# Reshaping a nanobody against a bacterial monooxygenase

The target was a bacterial antibiotic biosynthesis monooxygenase, or possibly one domain of it. Its binding site combined an exposed strand with a neighbouring, largely hydrophobic pocket bordered by helices.

Target sequence: MSEQKVDVVAHLNAKPGCEDQLRRVLESFVGPTRQEDGCIRYDLFVDLDHPNRFTFIEEWASRNALEKHGQSAHIQEGRKHFPDLLGDPAWVQVAVRIL

Starting nanobody: QVQLQESGGGLVQAGGSLRLSCAASGQTLSVTGMGWFRQAPGKEREFVALINLYFDLPYYADSVQGRFTISRDNAETTVYLQMNSLKPEDTAVYYCAAFSGKGLGEPSGVSYWGQGTQVTVSS

Modelled complex:
């Protein structure tokens, strides 16, 4: 019938001293990502108590839209900075809404 | 369901190299991380390496940093562990692990395990 929507929660933590640099890279994803076909939601958050902890909350119209997002030029370019900026392993969950 | 198939284990002299591979099959979209744990006799499983498949980012345990390299095949959900400068203390059963959520890098966070492959490093 219709393609199944998917939701993503992604957590990224900056190394000590890299909080501002990581924030700028992550912010640069938001505008271009929101223009991608199939992007329903793409919001960036910082933890209430920990300024080095960032979260994306995303919604995509289909699995294919999410896959194309991961291969987009702006994401590929921004990821080049992550080895220097991330301290802890990034944590990602891909899910479907049930309520 | 996701199935993991390891290969590449074996016997090697200290200072040598091995390359492990792990292929994931089944419903792999939800697999957002893959990696390796190891278990020596009488010890708990310990983290070795993982790669975040969403961000294409590798992470390593301190004991293997600079000696081991994890990589992935972009066309398939397959990860490799290149193990260089092997030491007798690297002897263990190596388990491929797949992650679908939180707990990345922790045994309790693993959603799917492989059957394990033996790596033995002789002195």
């Amino acid at each position: 019938m219709s393609e199944q929507k998917v939701d993503v929660v992604a957590h990224l933590n900056a190394k000590p001293g890299c909080e501002d640099q990581l924030r700028r890279v992550l912010e640069s994803f938001v505008g271009p990502t929101r223009q991608e076909d199939g992007c329903i939601r793409y919001d960036l958050f910082v933890d209430l108590d920990h300024p080095n902890r960032f979260t994306f909350i995303e919604e995509w119209a289909s699995r294919n839209a999410l896959e194309k997002h991961g291969q987009s030029a702006h994401i590929q370019e921004g990821r080049k900075h992550f080895p220097d900026l991330l301290g802890d392993p990034a944590w990602v969950q891909v899910a479907v809404r049930i309520l | 369901q996701v199935q993991l198939q390891e290969s590449g284990g074996g016997l090697v002299q200290a200072g040598g190299s091995l390359r492990l591979s792990c292929a994931a099959s089944g419903q792999t979209l939800s697999v957002t991380g893959m990696g390796w744990f190891r278990q020596a006799p009488g010890k708990e499983r310990e983290f070795v390496a993982l790669i975040n498949l969403y961000f294409d980012l590798p992470y390593y345990a301190d004991s293997v940093q600079g000696r081991f390299t994890i990589s992935r095949d972009n066309a398939e959900t397959t990860v490799y562990l290149q193990m260089n400068s092997l030491k007798p203390e690297d002897t263990a059963v190596y388990y491929c692990a797949a992650f679908s959520g939180k707990g990345l890098g922790e045994p309790s966070g693993v959603s799917y395990w492989g059957q394990g492959t033996q790596v033995t490093v002789s002195s």

All structures and rankings here were computed, and none was checked by experiment. Numbering runs sequentially along each chain, without an antibody scheme.

In the starting model, the nanobody's CDR2 occupied the pocket: F55 lay against target A10, L12, F82, A90 and V92, while Y54 hydrogen-bonded to target E58. Nanobody T32, N52 and Y59 bonded to the target backbone at A90 or V92, and K102 in CDR3 rested on target W91.

Each mutant was built from, and compared with, the parent sequence, meaning the best design so far. Residues belong to the nanobody unless marked as the target's.

## 1. S100->D, G101->I, K102->R

The CDR3 mutations S100->D, G101->I and K102->R ranked worse. S100 and G101 had only grazed the target strand, while K102 lay on target W91. The mutant could not be placed reliably, leaving the cause open.

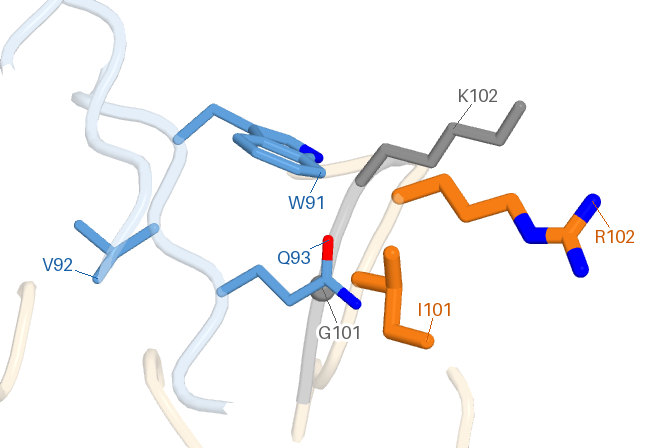
G101->I and K102->R near target W91, V92 and Q93, with old side chains gray, new ones orange and target residues blue. These views use one predicted model apiece and draw its polar contacts as dashes; only those that persist from model to model count as bonds in the text.

## 2. Y54->V, F55->W, G101->L

Combining Y54->V, F55->W and G101->L gave a poorer predicted binder. Its binding geometry was uncertain, but valine cannot reproduce tyrosine's hydrogen bond to target E58, which may have contributed.

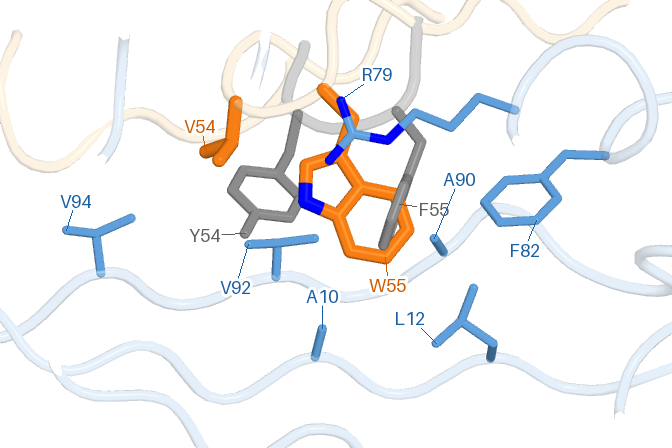
F55->W and Y54->V among target A10, L12, R79, F82 and V92.

## 3. T32->S, G101->S

With T32->S and G101->S, the nanobody ranked lower. T32 in CDR1 had both packed against target V92 and bonded to its backbone. Serine keeps the hydroxyl but lacks the methyl group, so packing may have suffered, although no dependable structure emerged to show this.

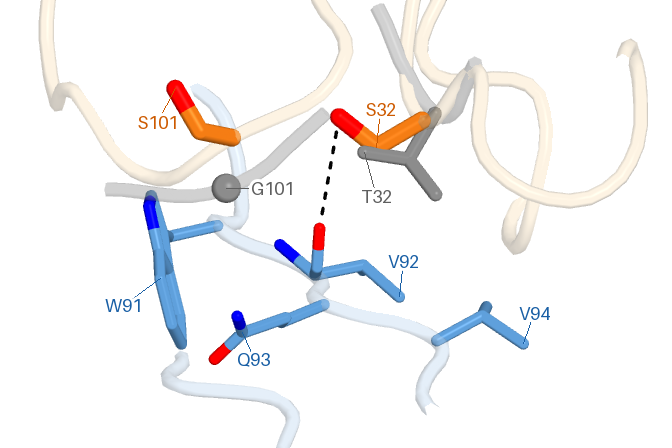
T32->S and G101->S beside target W91 through V94.

## 4. F55->P, Y59->F, S100->I

The mutant carrying F55->P, Y59->F and S100->I underperformed in silico. Proline removed the aromatic ring that had filled the pocket, and phenylalanine at 59 lacked a hydroxyl to offer the backbone of target A90. Either loss could have mattered, but the new contacts were unresolved.

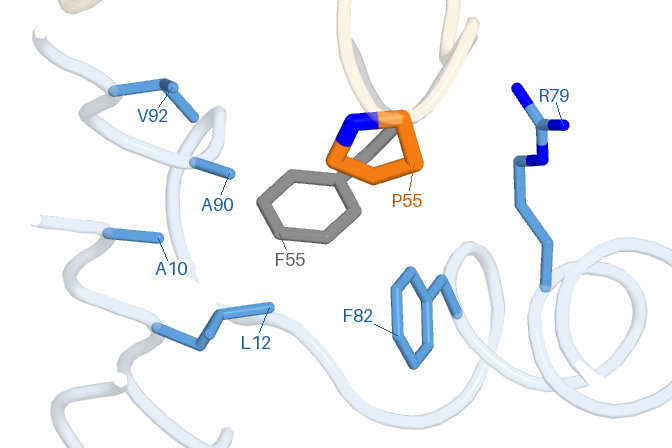
F55->P with target A10, L12, F82, A90 and V92.

## 5. L29->F, F55->W, G103->R

The modelled interface improved with L29->F, F55->W and G103->R. In CDR1, L29 had contacted only target R63, whereas the larger F29 also reached target E67 and V94. W55 kept target L12 and F82, trading the other old pocket contacts for I75 and the target's own F29. Its backbone bonded to target R79 in place of Y54's.

Nearby, D56 gained a salt bridge to target R79. R103 settled on target W91, where glycine had made no steady contact, as K102 lost its packing there. Larger side chains plausibly covered the site more fully, though none could be credited alone. This mutant became the parent sequence.

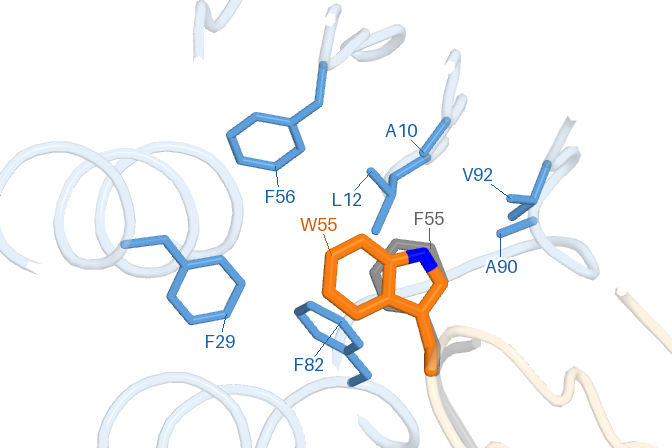
F55->W surrounded by target A10, L12, F29, F56 and F82.

## 6. W55->V, G101->I

W55->V paired with G101->I ranked far worse. No trustworthy arrangement was found, but a small valine probably left empty much of the space that tryptophan had filled between target L12, I75 and F82.

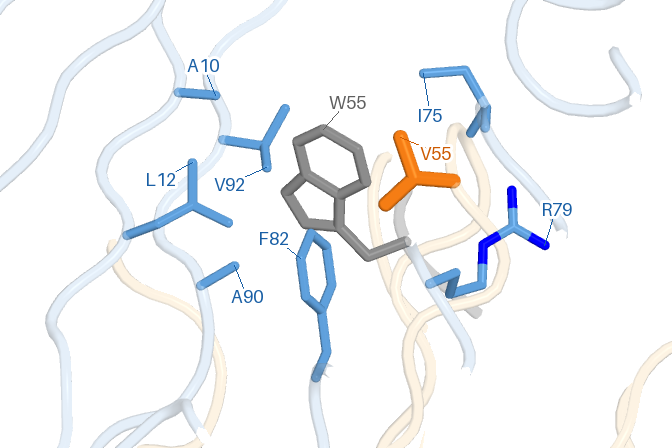
W55->V near target L12, I75, R79 and F82.

## 7. W55->F, L104->G, G105->L

Introducing W55->F, L104->G and G105->L produced a poorer predicted binder. L104 had only brushed target P89, A90 and W91, and G105 had no lasting contact. That made the smaller ring at 55 a reasonable suspect, although the complex was too uncertain to inspect.

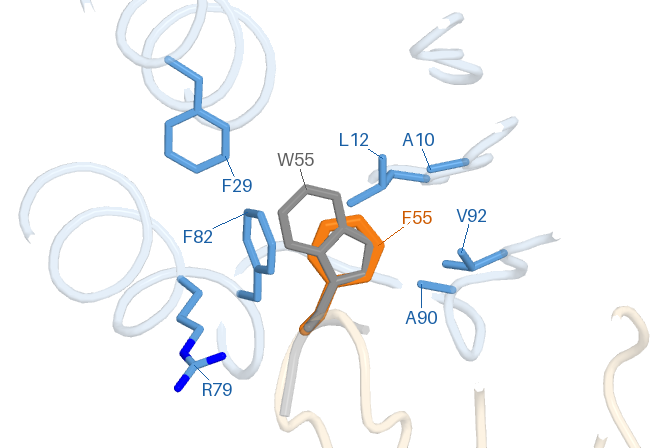
W55->F beside target A10, L12, F29 and F82.

## 8. F29->L, W55->F, L104->G

Under F29->L, W55->F and L104->G, the modelled interface deteriorated sharply. The mutant had no well-defined placement. Shrinking both F29, which had spanned target R63, E67 and V94, and W55 in the pocket may have loosened separate parts of the interface at once.

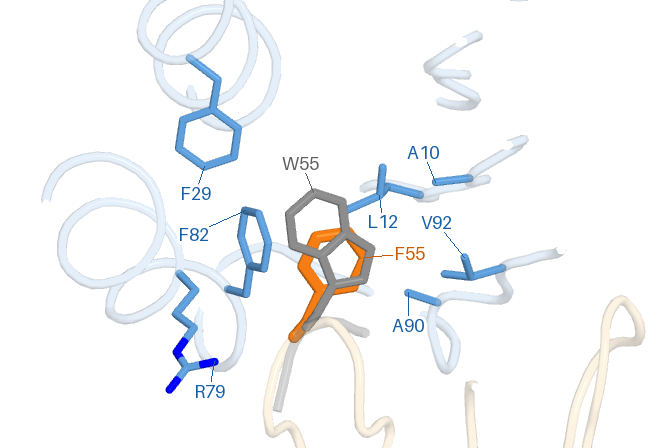
W55->F with target L12, F29, R79, F82 and V92.

## 9. G33->N, Y54->R

G33->N with Y54->R outperformed the parent sequence in silico. Y54 had hydrogen-bonded to target E58 and packed against target V8, L66 and V92. Arginine kept the V92 contact, formed a salt bridge with E58 and hydrogen-bonded to target H69. Its long, positively charged side chain seemed well suited to an acidic spot within a hydrophobic surface.

In CDR1, N33 added a hydrogen bond to the backbone of target A90, where glycine had offered none. W55 also gained packing with target R79, A90 and V92 while leaving target F29. Both mutations were carried forward, their separate contributions unknown.

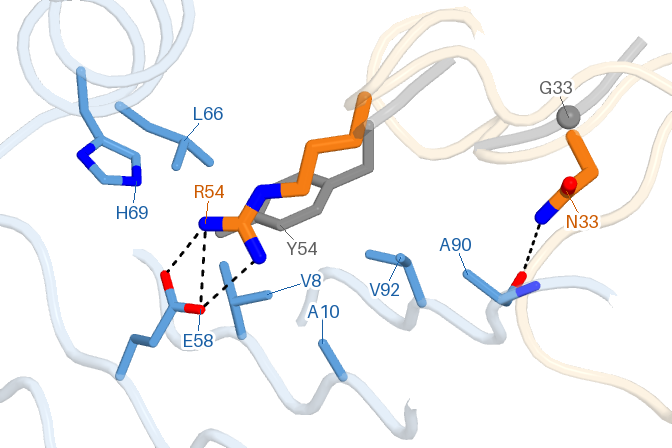
Y54->R and G33->N with target E58, L66, H69, A90 and V92.

## 10. N33->G, W55->F

The reversions N33->G and W55->F ranked far lower. They removed the side chain bonded to target A90 and shrank the ring lying against target L12, R79 and F82. Both losses plausibly hurt, but no reliable model showed what remained.

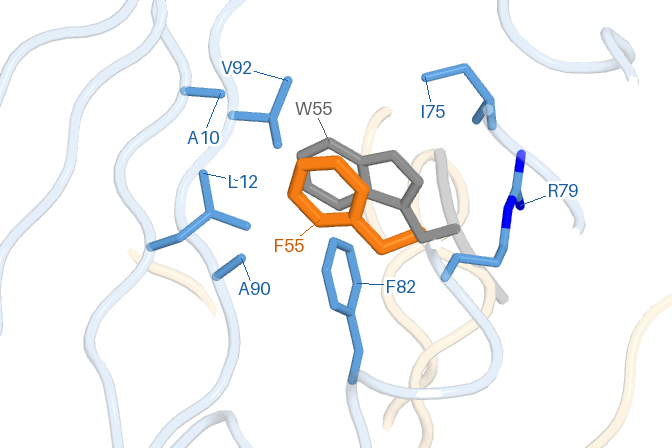
W55->F among target L12, I75, R79, F82 and A90.

## 11. R54->L, K102->M, L104->I

R54->L, K102->M and L104->I made a much poorer predicted binder. K102 and L104 had both contacted target W91, and their replacements could not be located with confidence. The clearest chemical loss was at 54, since leucine can neither pair with target E58 nor hydrogen-bond to target H69 through its side chain.

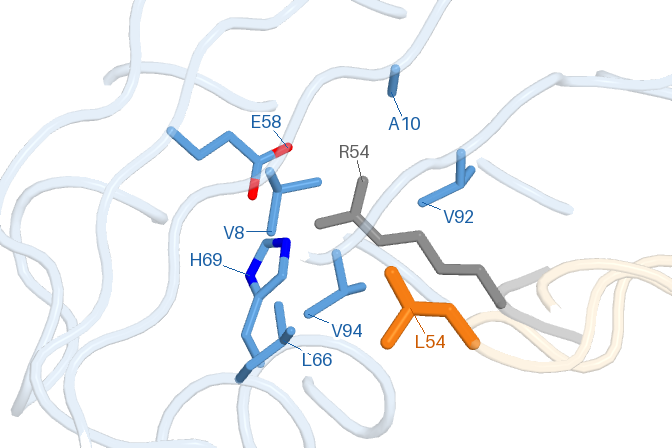
R54->L near target V8, E58, L66, H69 and V92.

## 12. F29->L, L57->E, L104->H

The combination of F29->L, L57->E and L104->H underperformed heavily in silico. F29 had lain along a target helix, L57 against target F82 and P83, and L104 against target P89 and W91. Charged or polar replacements may have suited those last two hydrophobic patches poorly, though the mutant's orientation remained unclear.

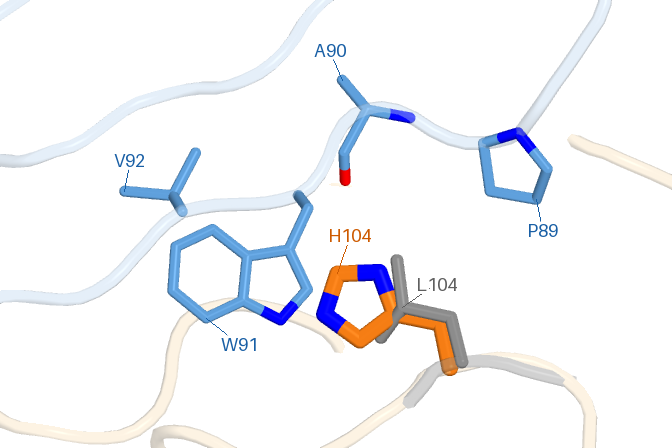
L104->H, laid onto the parent sequence's pose, beside target P89 through V92.

## 13. F29->L, L104->G, G105->L

With F29->L, L104->G and G105->L, the ranking was essentially unchanged. L29 kept target R63 but lost target L66, E67 and V94. In CDR3, L105 took over L104's packing against target P89 and W91.

N33 and F99 also gained contact with target W91, and R103 bonded to target H11, while the backbones of G101 and K102 lost their bonds to that tryptophan. Gains and losses may have cancelled out. The parent sequence was retained.

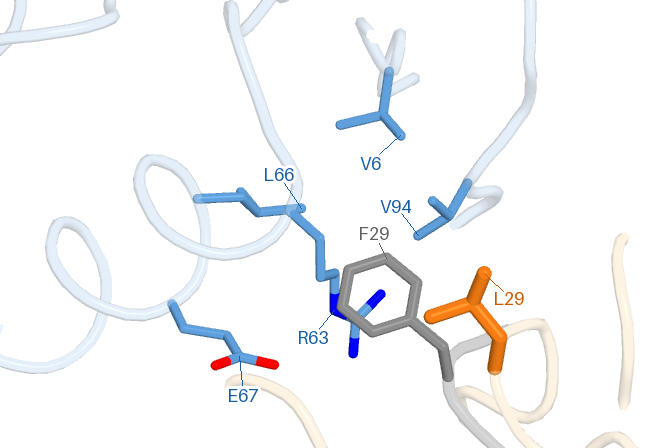
F29->L with target V6, R63, L66, E67 and V94.

## 14. D56->N, G101->Y

D56->N together with G101->Y ranked far worse. Asparagine removed the charge behind the salt bridge to target R79, while tyrosine may have crowded a position whose backbone had bonded to target W91. The prediction was too uncertain to distinguish these explanations.

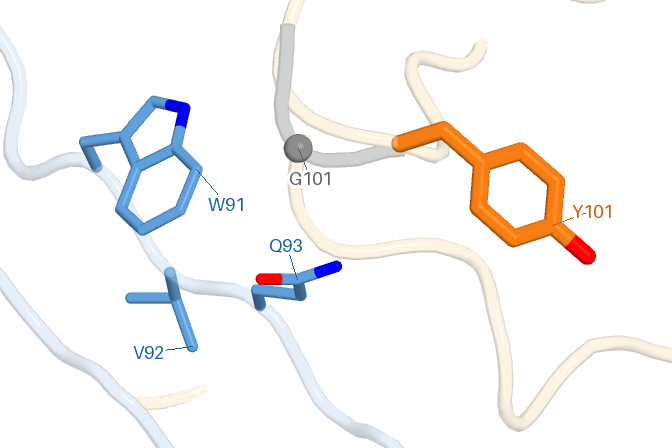
G101->Y beside target W91, V92 and Q93.

## 15. K102->R, L104->G, G105->L

K102->R, L104->G and G105->L yielded a better predicted binder. Leucine at 105 again replaced leucine at 104 against target P89 and W91. Positions 101 and 102 lost their backbone bonds to target W91, and R102 only skimmed it, but N33, L50 and F99 now packed around it.

Mutant 13 had the same leucine shift without a net gain, so keeping F29, adding R102, or both presumably made the difference. This mutant became the parent sequence.

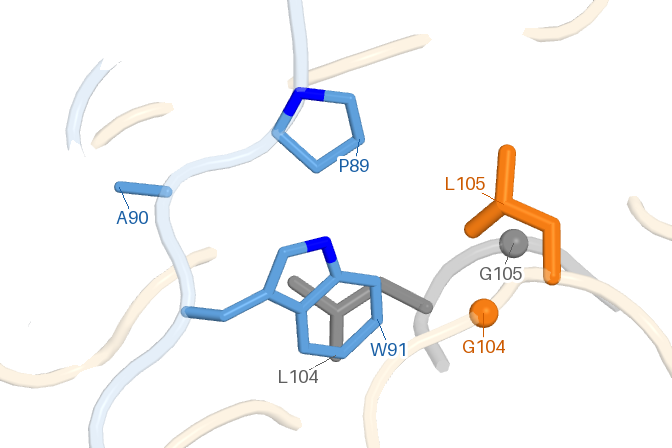
L104->G and G105->L beside target P89, A90 and W91.

## 16. R54->L, D56->T, L105->F

The modelled interface deteriorated greatly with R54->L, D56->T and L105->F. The salt bridges to target E58 and R79 disappeared: L54 merely grazed target V92 and V94, and T56 found no stable partner. F105 packed against target P89 but no longer W91. The nanobody also shifted, and F29 lost target R63, L66 and E67, suggesting that the replaced side chains had helped hold it in position.

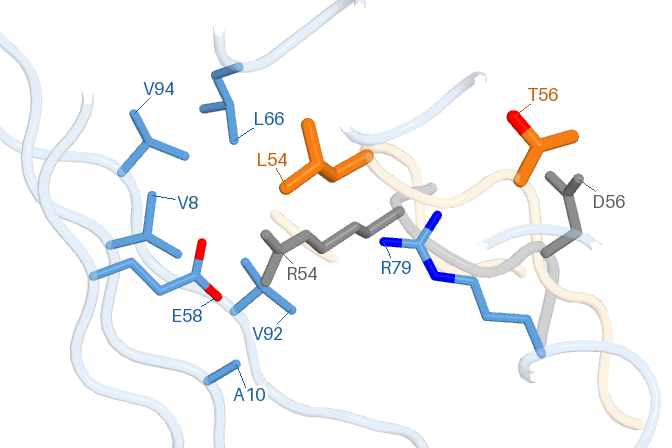
R54->L and D56->T with target E58, L66, R79, V92 and V94.

## 17. W55->R, F99->W, G104->L

The mutant with W55->R, F99->W and G104->L ranked far lower. No credible complex emerged, but arginine was probably a poor match for the nonpolar pocket W55 had filled. Added bulk at 99 and 104 may also have disturbed packing around target W91.

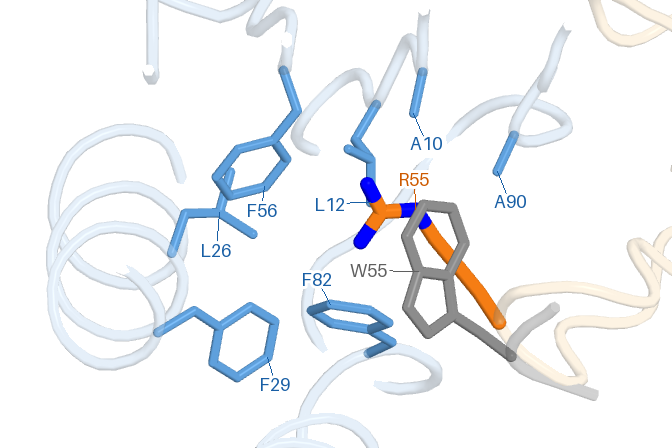
W55->R, laid onto the parent sequence's pose, among target L12, L26, F29, F56 and F82.

## The final design and what the target wants

Mutant 15 was the best overall, ranking far better than the start, with a confidently predicted interface. It carried L29->F, G33->N, Y54->R, F55->W, K102->R, G103->R, L104->G and G105->L.

Final sequence: QVQLQESGGGLVQAGGSLRLSCAASGQTFSVTNMGWFRQAPGKEREFVALINLRWDLPYYADSVQGRFTISRDNAETTVYLQMNSLKPEDTAVYYCAAFSGRRGLEPSGVSYWGQGTQVTVSS

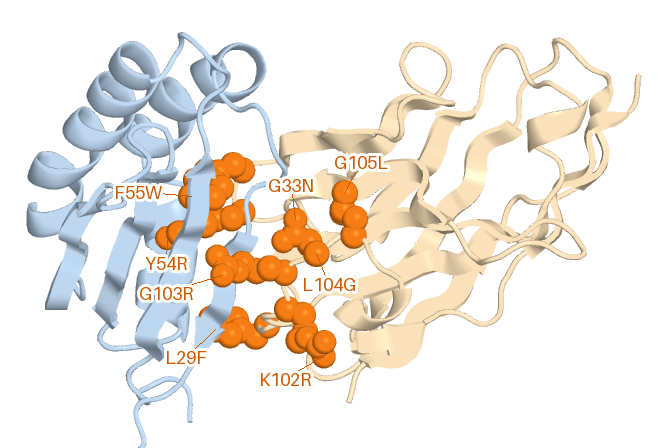
The final complex, with the target pale blue, the nanobody pale orange and side chains that differ from the start as orange spheres.

Because mutations always came in groups, preferences at single positions are inferences. The predictions favor a large aromatic at 55, ideally tryptophan, in the pocket formed by target A10, L12, F82, A90 and V92. They favor complementary charges on either side of it, with R54 facing target E58 and D56 facing target R79.

Along the strand, the models favor small polar side chains at 32, 33 and 52 that bond to the backbone of target A90 and V92. Hydrophobic packing completes the predicted interface: F29 on the helix around target L66, L57 on target F82 and P83, and L50, F99 and L105 around target W91, with R103 alongside reaching target H11.

The predictions argue against shrinking or charging position 55, removing the charges at 54 and 56, and putting polar groups on the hydrophobic patches. They also favor leaving G101 alone, since every mutant that replaced it ranked lower, although always in the company of other mutations.